Engineer: The target is ferrous iron transport protein A from Eubacteriales.

Target sequence: MQSLWEMKVGESGTVKWMMGNSVVMEFLRRHEIKEGNLIRVFQKGKSGVIAGIGNRRFAIAGEVAERIKI

Starting minibinder: QNNNERVPFNWPFIIPGLKDKKEAEAAKDRIVKKLKELDPSLKLLGVEYVKTKKGVTVLFEVYAKVSDKDVLEVFDQ

The two are predicted to dock like this:
């Protein structure tokens, strides 16, 4: 089982499912981070990742990224 | 887009697991301040604080001319 947090820089994957607080999940979905979308990791740090879908990019803490299954 | 290239962009941030709203606001303020040093015209578009099982999560969005690398460095401290 792989999450967004475990992806390598440059790797892409399709979001299979997500779980967590509904307000946080709605924020993610509003920014196109949702089931079925192709997400790519652009950079990875100690506590978070820079990821993107299409032309959109976001800074996602590792704890949240762990809840986004690829 | 080149990860070192600074172009104007919407940047949503999700920072979970903070002790309380005061700590969450401080985390957001720290990031916003550092990004403003890189782009003084930065616009804070919205802020939301959410109590979750693990503490307070701050969700915020800025519009700024900063690179992917700039954002990651600020995010990681």
């Amino acid at each position: 089982m792989q999450s967004l947090w475990e992806m390598k820089v440059g790797e892409s994957g399709t979001v299979k499912w997500m779980m967590g607080n509904s307000v946080v999940m709605e924020f993610l979905r509003r920014h196109e981070i949702k089931e079925g979308n192709l997400i790519r990791v652009f950079q990875k740090g100690k506590s978070g990742v820079i990821a993107g879908i299409g032309n959109r990019r976001f800074a996602i803490a590792g704890e949240v990224a762990e809840r986004i299954k690829i | 887009q080149n990860n070192n290239e600074r172009v104007p962009f919407n940047w949503p941030f999700i920072i979970p697991g903070l002790k309380d709203k005061k700590e969450a606001e401080a985390a957001k303020d720290r990031i916003v301040k550092k990004l403003k040093e890189l782009d003084p015209s930065l616009k804070l578009l919205g802020v939301e604080y959410v109590k979750t099982k693990k503490g307070v999560t701050v969700l915020f969005e800025v519009y700024a001319k900063v690179s992917d690398k700039d954002v990651l460095e600020v995010f990681d401290q």

Analyst: All structures and outcomes here are computed predictions, not laboratory measurements.

Engineer: The first variant edits the binder's second helix, F to I at position 75 and D to A at position 76. F75 rests on target G48, A59, I60 and A61, while D76 hydrogen-bonds to the backbone of target K46 and S47. Is this a better or a worse binder?

Analyst: A worse binder, by prediction. I75 only grazes target S47, G48 and A59, and A76 loses the hydrogen bonds. The helix probably loses an anchor, though either edit could be responsible.

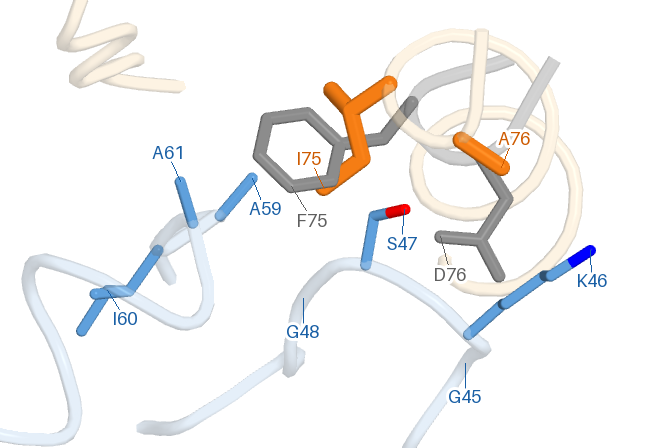
F to I at position 75 and D to A at position 76 near target K46, S47 and A59, with old side chains gray, new ones orange and target residues blue. Here and below, any dashes link polar atoms that lie close in one sampled model; the text follows the consensus of the predictions, so the two can differ.

Engineer: What's the binding outcome of D to W at position 68 with F to L at position 75? In that same helix, D68 touches target I50 and forms a salt bridge with R57, and F75 covers the patch around target A59.

Analyst: A predicted reduction. W68 lies against target F42, I50 and R57 without the salt bridge, and L75 keeps only target A59. The lost charge pair and the smaller side chain at 75 may both contribute.

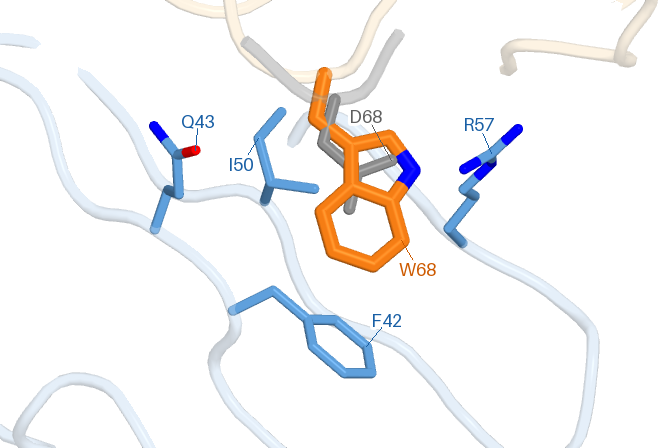
D to W at position 68, beside target F42, I50 and R57.

Engineer: W11, in the binder's first strand, contacts target I50, R57 and F58. L72, in its second helix, meets target Q43, K44, G45 and I50. Good or bad for binding: W to M at position 11 with L to S at position 72?

Analyst: Neither, in the prediction, so the working design remains the starting one. M11 keeps only target R57, and S72 only Q43. Binder N3 gains a hydrogen bond to target Q43, and binder E48 a salt bridge to target R30, which might offset the lost packing.

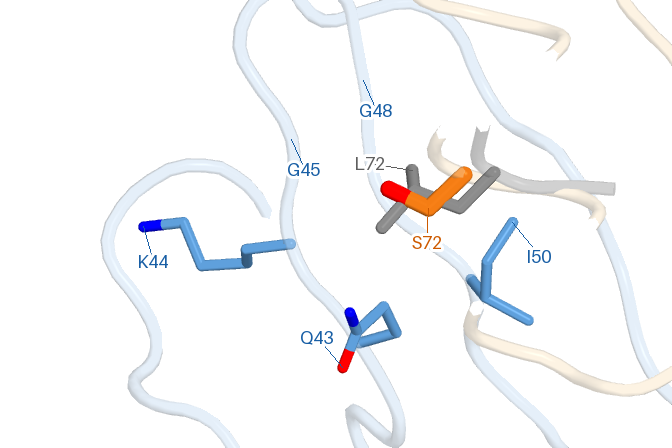
L to S at position 72, beside target Q43, K44, G45 and I50.

Engineer: V50, in the binder's second strand, sits against target V23. Would V to F at position 50 count as affinity-maturing?

Analyst: No, it sharply erodes predicted affinity. F50 reaches target N21, V23 and V24, but binder T57 and L59 both lose target V24. The ring seems too bulky, displacing its neighbours from the target helix.

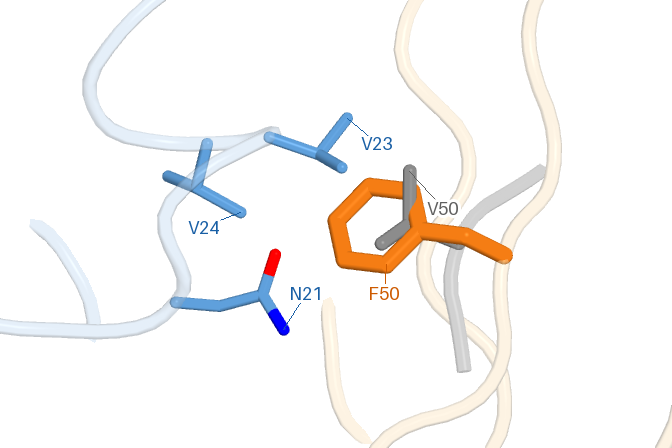
V to F at position 50, beside target N21, V23 and V24.

Engineer: In the binder's third strand, L59 rests on target V24 and F27, and F60 just brushes F27. Does a variant with L to H at position 59 and F to H at position 60 outperform the working design?

Analyst: No, it is predicted to underperform badly. H59 still meets target V24 and F27, while H60 has no lasting contact. Polar histidine probably suits this greasy patch poorly, and replacing F60 may also disturb the binder's own fold.

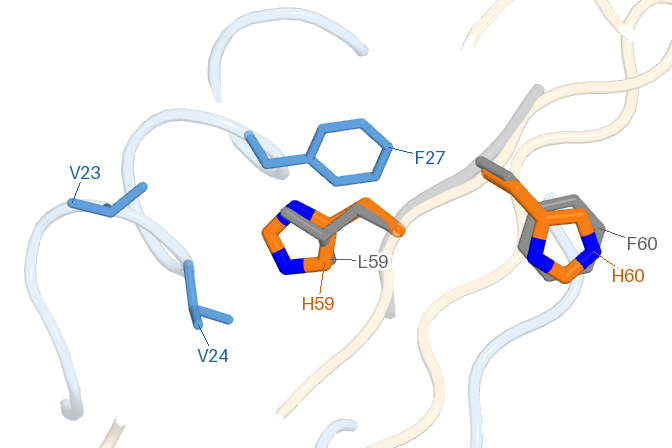
L to H at position 59 and F to H at position 60, near target V23, V24 and F27.

Engineer: Take L to A at position 59 with F to L at position 75, replacing the leucine on target V24 and F27 and the ring over target G48 and A59 to A61. Does the binder attach better?

Analyst: No, it is expected to attach far less well. Binder A59 retains only target F27, and L75 only target A59. Shrinking both side chains likely leaves separate hydrophobic patches poorly covered.

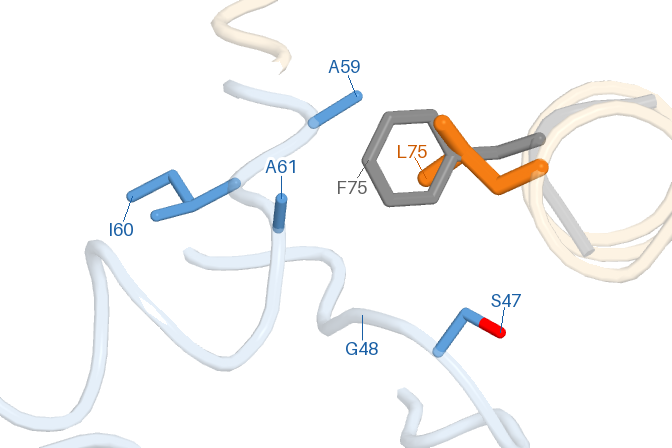
F to L at position 75, beside target G48, A59, I60 and A61.

Engineer: Binder loop residue N3 skims target Q43, and F9, in the first strand, lies along target N55, R56 and R57. Do N to H at position 3 and F to E at position 9 make a better or a worse binder?

Analyst: Neither; predicted binding stays comparable, and the edits are not kept. Both new residues only brush the same partners. Perhaps the ring adds little, or a negative charge near the arginines compensates for it.

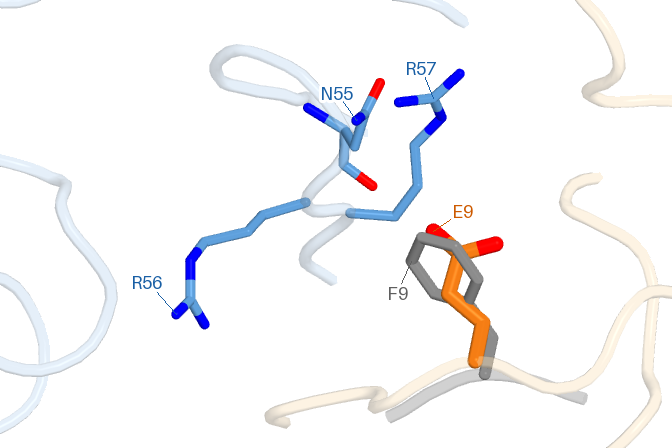
F to E at position 9, beside target N55, R56 and R57.

Engineer: What happens to binding with L to V at position 59 and L to E at position 72? The former leucine contacts target V24 and F27, the latter target Q43 to G45 and I50.

Analyst: A large predicted reduction. The binder has no reliable placement on the target, so contacts cannot explain the loss or assign it to either edit.

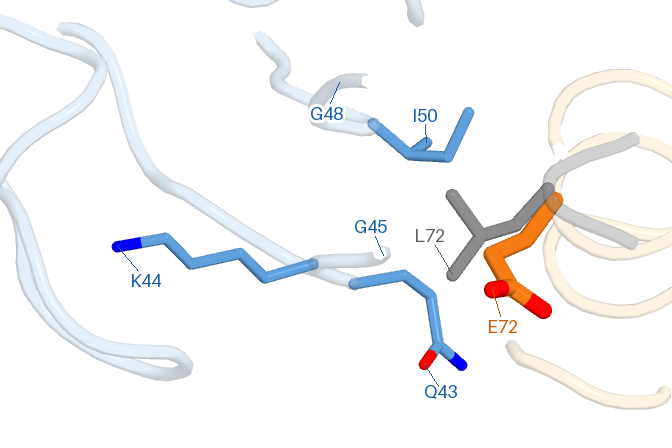
L to E at position 72, with target Q43, K44, G45 and I50.

Engineer: Good or bad for binding: N to E at position 10 with L to R at position 59? N10, in the first strand, hardly reaches target R57, while L59 covers target V24 and F27.

Analyst: Very bad, as modelled, and no dependable bound arrangement emerges. Putting charged arginine against a hydrophobic patch is a plausible cause, but there are no trustworthy contacts to check.

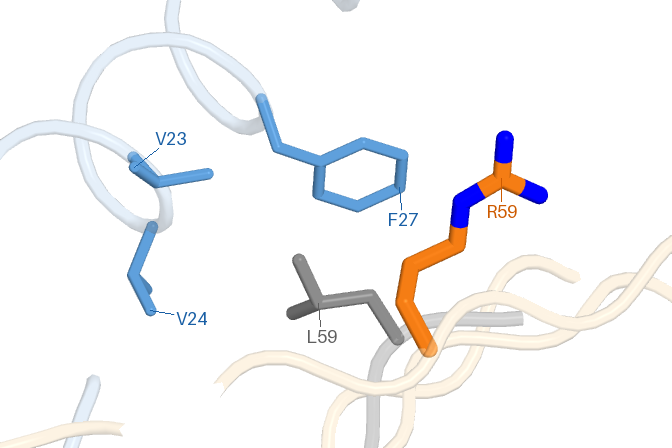
L to R at position 59, with target V23, V24 and F27.

Engineer: F13, in the binder's first strand, touches target A59, and binder L59 touches target V24 and F27. Does F to L at position 13 with L to F at position 59 outperform the working design?

Analyst: No, it underperforms in the prediction. Both replacements keep those partners, but binder P12 loses target F27, W11 loses target F58, and F9 loses target N55. Either edit may nudge the first strand out of place.

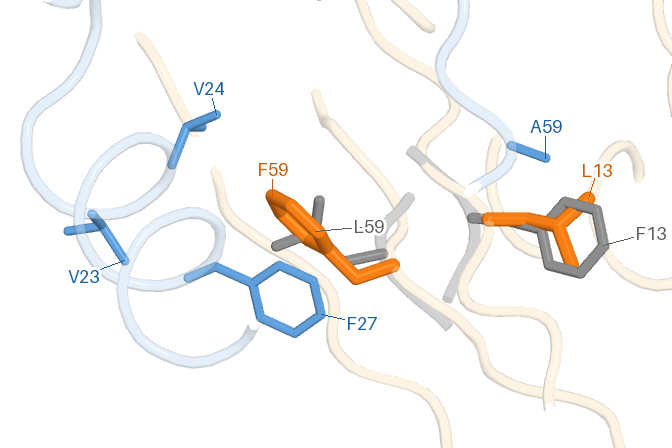
L to F at position 59 and F to L at position 13, near target V24, F27 and A59.

Engineer: Does the binder attach better after N to E at position 10 and L to Y at position 59? Again, N10 only grazes target R57, and L59 sits on target V24 and F27.

Analyst: No, it is predicted to attach less well. Y59 keeps target F27 and hydrogen-bonds to H31, but leaves V24. The first strand loses the same contacts as in the previous variant, suggesting that a ring at 59 fits awkwardly.

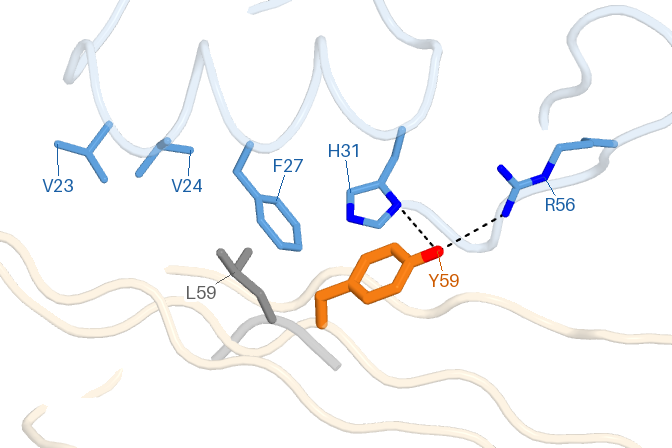
L to Y at position 59, beside target V24, F27 and H31.

Engineer: Binder W11 lies against target I50, R57 and F58, and loop residue G17 is at the fringe of target E63. Better or worse with W to E at position 11 and G to N at position 17?

Analyst: A far worse binder, by prediction. E11 gains a salt bridge to target R56 but loses I50, and N17 hydrogen-bonds to target E63. Meanwhile, binder P12 loses its backbone hydrogen bond to target A59. Disturbed strand pairing may outweigh the new polar contacts.

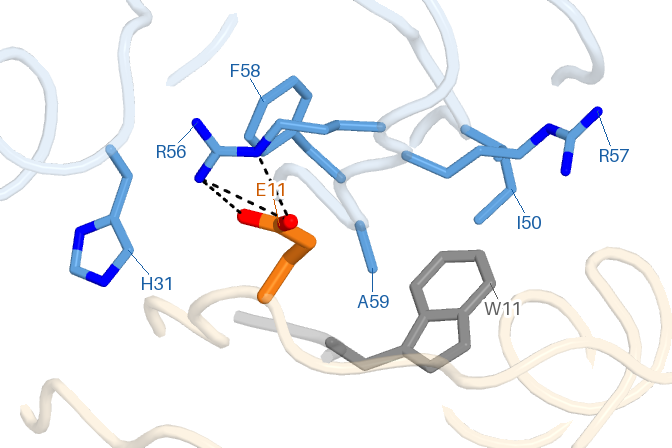
W to E at position 11, beside target I50, R56, R57 and F58.

Engineer: Would I to V at position 14 with L to K at position 72 mature affinity? I14, in the first strand, contacts target F27, L28 and V64, and L72 contacts target Q43 to G45 and I50.

Analyst: Yes, predicted affinity improves, and both edits enter the working design. V14 gives up target L28 but forms backbone hydrogen bonds with target A59 and A61. The smaller side chain may let the strands draw together. K72 keeps leucine's partners, plausibly through its long hydrocarbon stem. Binder E48 also pairs with target R30, but that happens in many losing variants too.

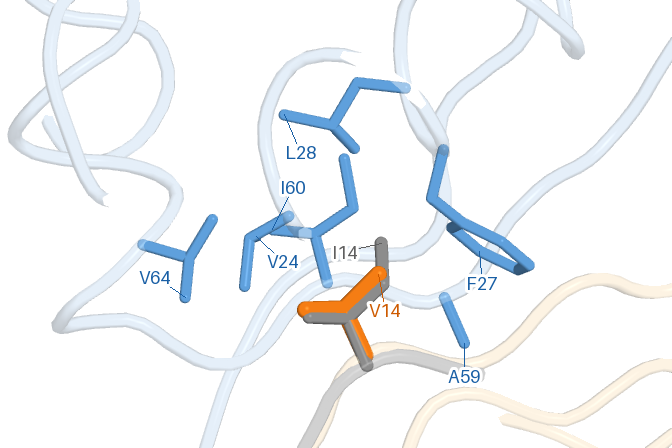
I to V at position 14, beside target F27, L28, A59 and V64.

Engineer: Binder loop residue K54 sits near the like-charged target R67, while D68 touches target I50 and pairs with R57. Does K to T at position 54 with D to N at position 68 outperform the new working design?

Analyst: Yes, by a wide predicted margin, and both are carried forward. T54 hydrogen-bonds to target E63. N68 rests on target F42 and I50, with a hydrogen bond to R57 replacing the salt bridge. Relief of charge repulsion is a likely contributor, although neither edit is tested alone.

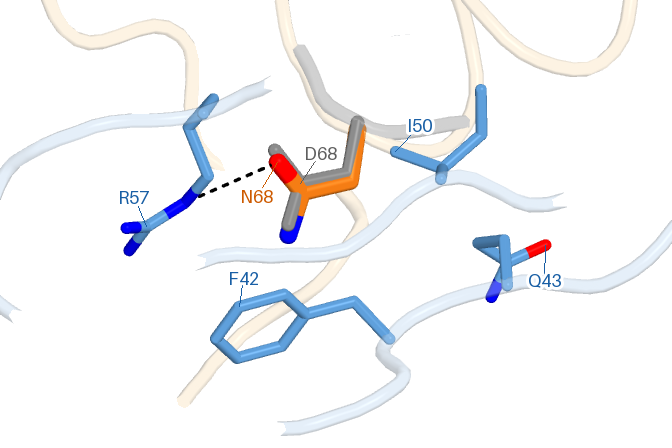
D to N at position 68, beside target F42, I50 and R57.

Engineer: P12, in the binder's first strand, contacts target F27, H31 and F58, and its backbone bonds to target A59. After P to I at position 12, does the binder attach better?

Analyst: Yes, it is expected to, and I12 joins the working design. It keeps those contacts, reaches target R56 and adds backbone hydrogen bonding to target R57, as does binder N10. Proline lacks a backbone NH, so supplying one probably extends the pairing between the strands.

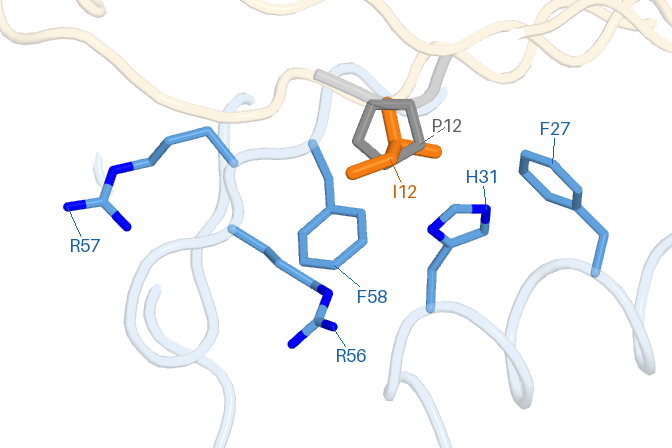
P to I at position 12, beside target F27, H31, R56, R57 and F58.

Engineer: Do L to I at position 59 and N to F at position 68 make a better or a worse binder? L59 still meets target V24 and F27, and N68 meets target F42 and I50.

Analyst: A worse one, as modelled. I59 keeps its partners and F68 adds target R57, but binder K72 loses target I50, and N3 loses its hydrogen bond to the backbone of target F42. The ring may crowd its neighbours, or isoleucine's branching may fit less well.

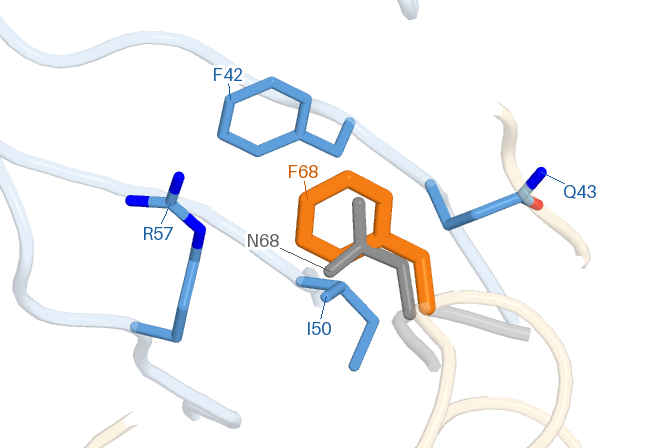
N to F at position 68, beside target F42, I50 and R57.

Engineer: What's the outcome of F to W at position 9 with W to Y at position 11? F9 now touches target N55 and R57, and W11 touches target I50, R57 and F58.

Analyst: A reduction in predicted binding. W9 keeps the same partners, while Y11 holds only target R57. The lost packing may matter here, but the earlier methionine variant loses it too and stays comparable, so contacts are not a full explanation.

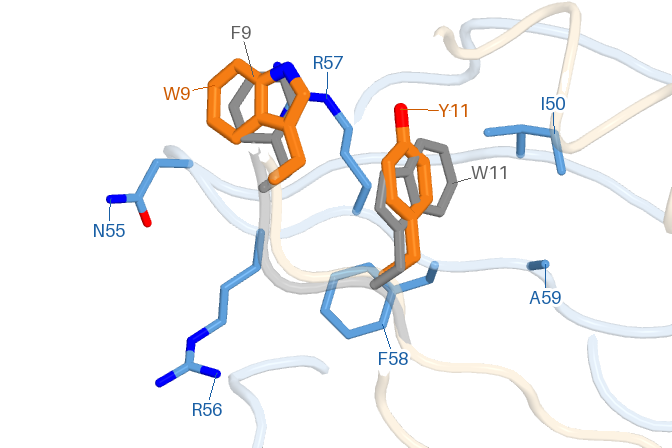
F to W at position 9 and W to Y at position 11, near target I50, N55, R57 and F58.

Engineer: Binder N3 now touches target Q43 and hydrogen-bonds to the backbone of F42, while W11 spans target I50, R57 and F58. Would N to G at position 3 with W to F at position 11 mature affinity?

Analyst: No, computed affinity erodes. G3 scarcely reaches target F42, and F11 keeps only target R57, although binder N4 gains a hydrogen bond to target Q43. Either loss could be responsible in this working design.

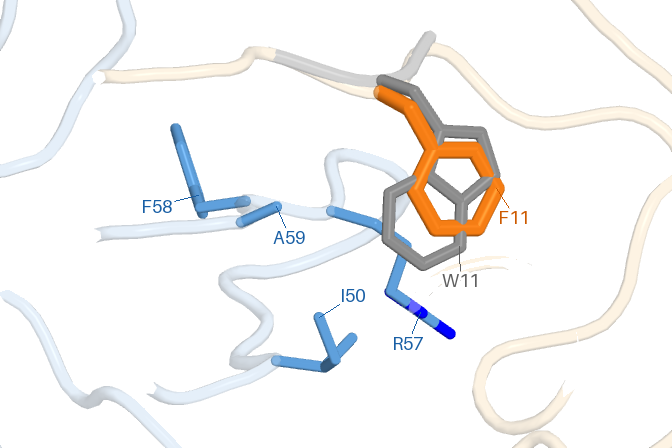
W to F at position 11, beside target I50, R57 and F58.

Engineer: Which design comes out best overall?

Analyst: The one carrying P to I at position 12, I to V at position 14, K to T at position 54, D to N at position 68 and L to K at position 72. It is predicted to bind far better than the start, with a confidently modelled interface.

Final sequence: QNNNERVPFNWIFVIPGLKDKKEAEAAKDRIVKKLKELDPSLKLLGVEYVKTKTGVTVLFEVYAKVSNKDVKEVFDQ

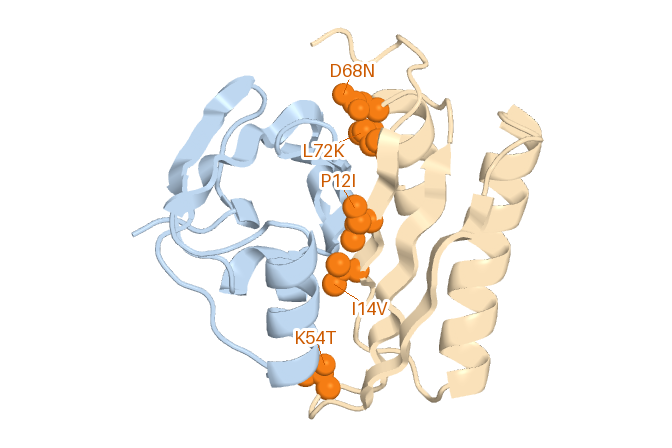
The whole final complex, with the target pale blue, the binder pale orange and side chains that differ from the start as orange spheres.

Engineer: What does this target want from a binder?

Analyst: The predictions favor a strand that pairs its backbone with target R57, A59 and A61, using beta-branched hydrophobic residues: isoleucine at binder position 12 and valine at 14. Only the gain at 12 is isolated by a single edit. Tryptophan at 11 is the safest choice, though methionine is tolerated in one earlier pairing.

Against the target helix bearing V23, V24 and F27, they favor modest aliphatic side chains, valine at 50 and leucine at 59. Phenylalanine at 50 is very costly, and every variant replacing L59 fares worse, though each carries another edit.

In the binder's second helix, they favor phenylalanine at 75 over target A59 to A61, aspartate at 76 for the backbone of target K46 and S47, asparagine over a large ring at 68, and lysine over glutamate at 72. Near target E63 and R67, they favor a neutral hydrogen-bonding residue at 54 over a positive one. Avoid adding bulk or salt bridges at the expense of strand pairing and the neighbours' packing.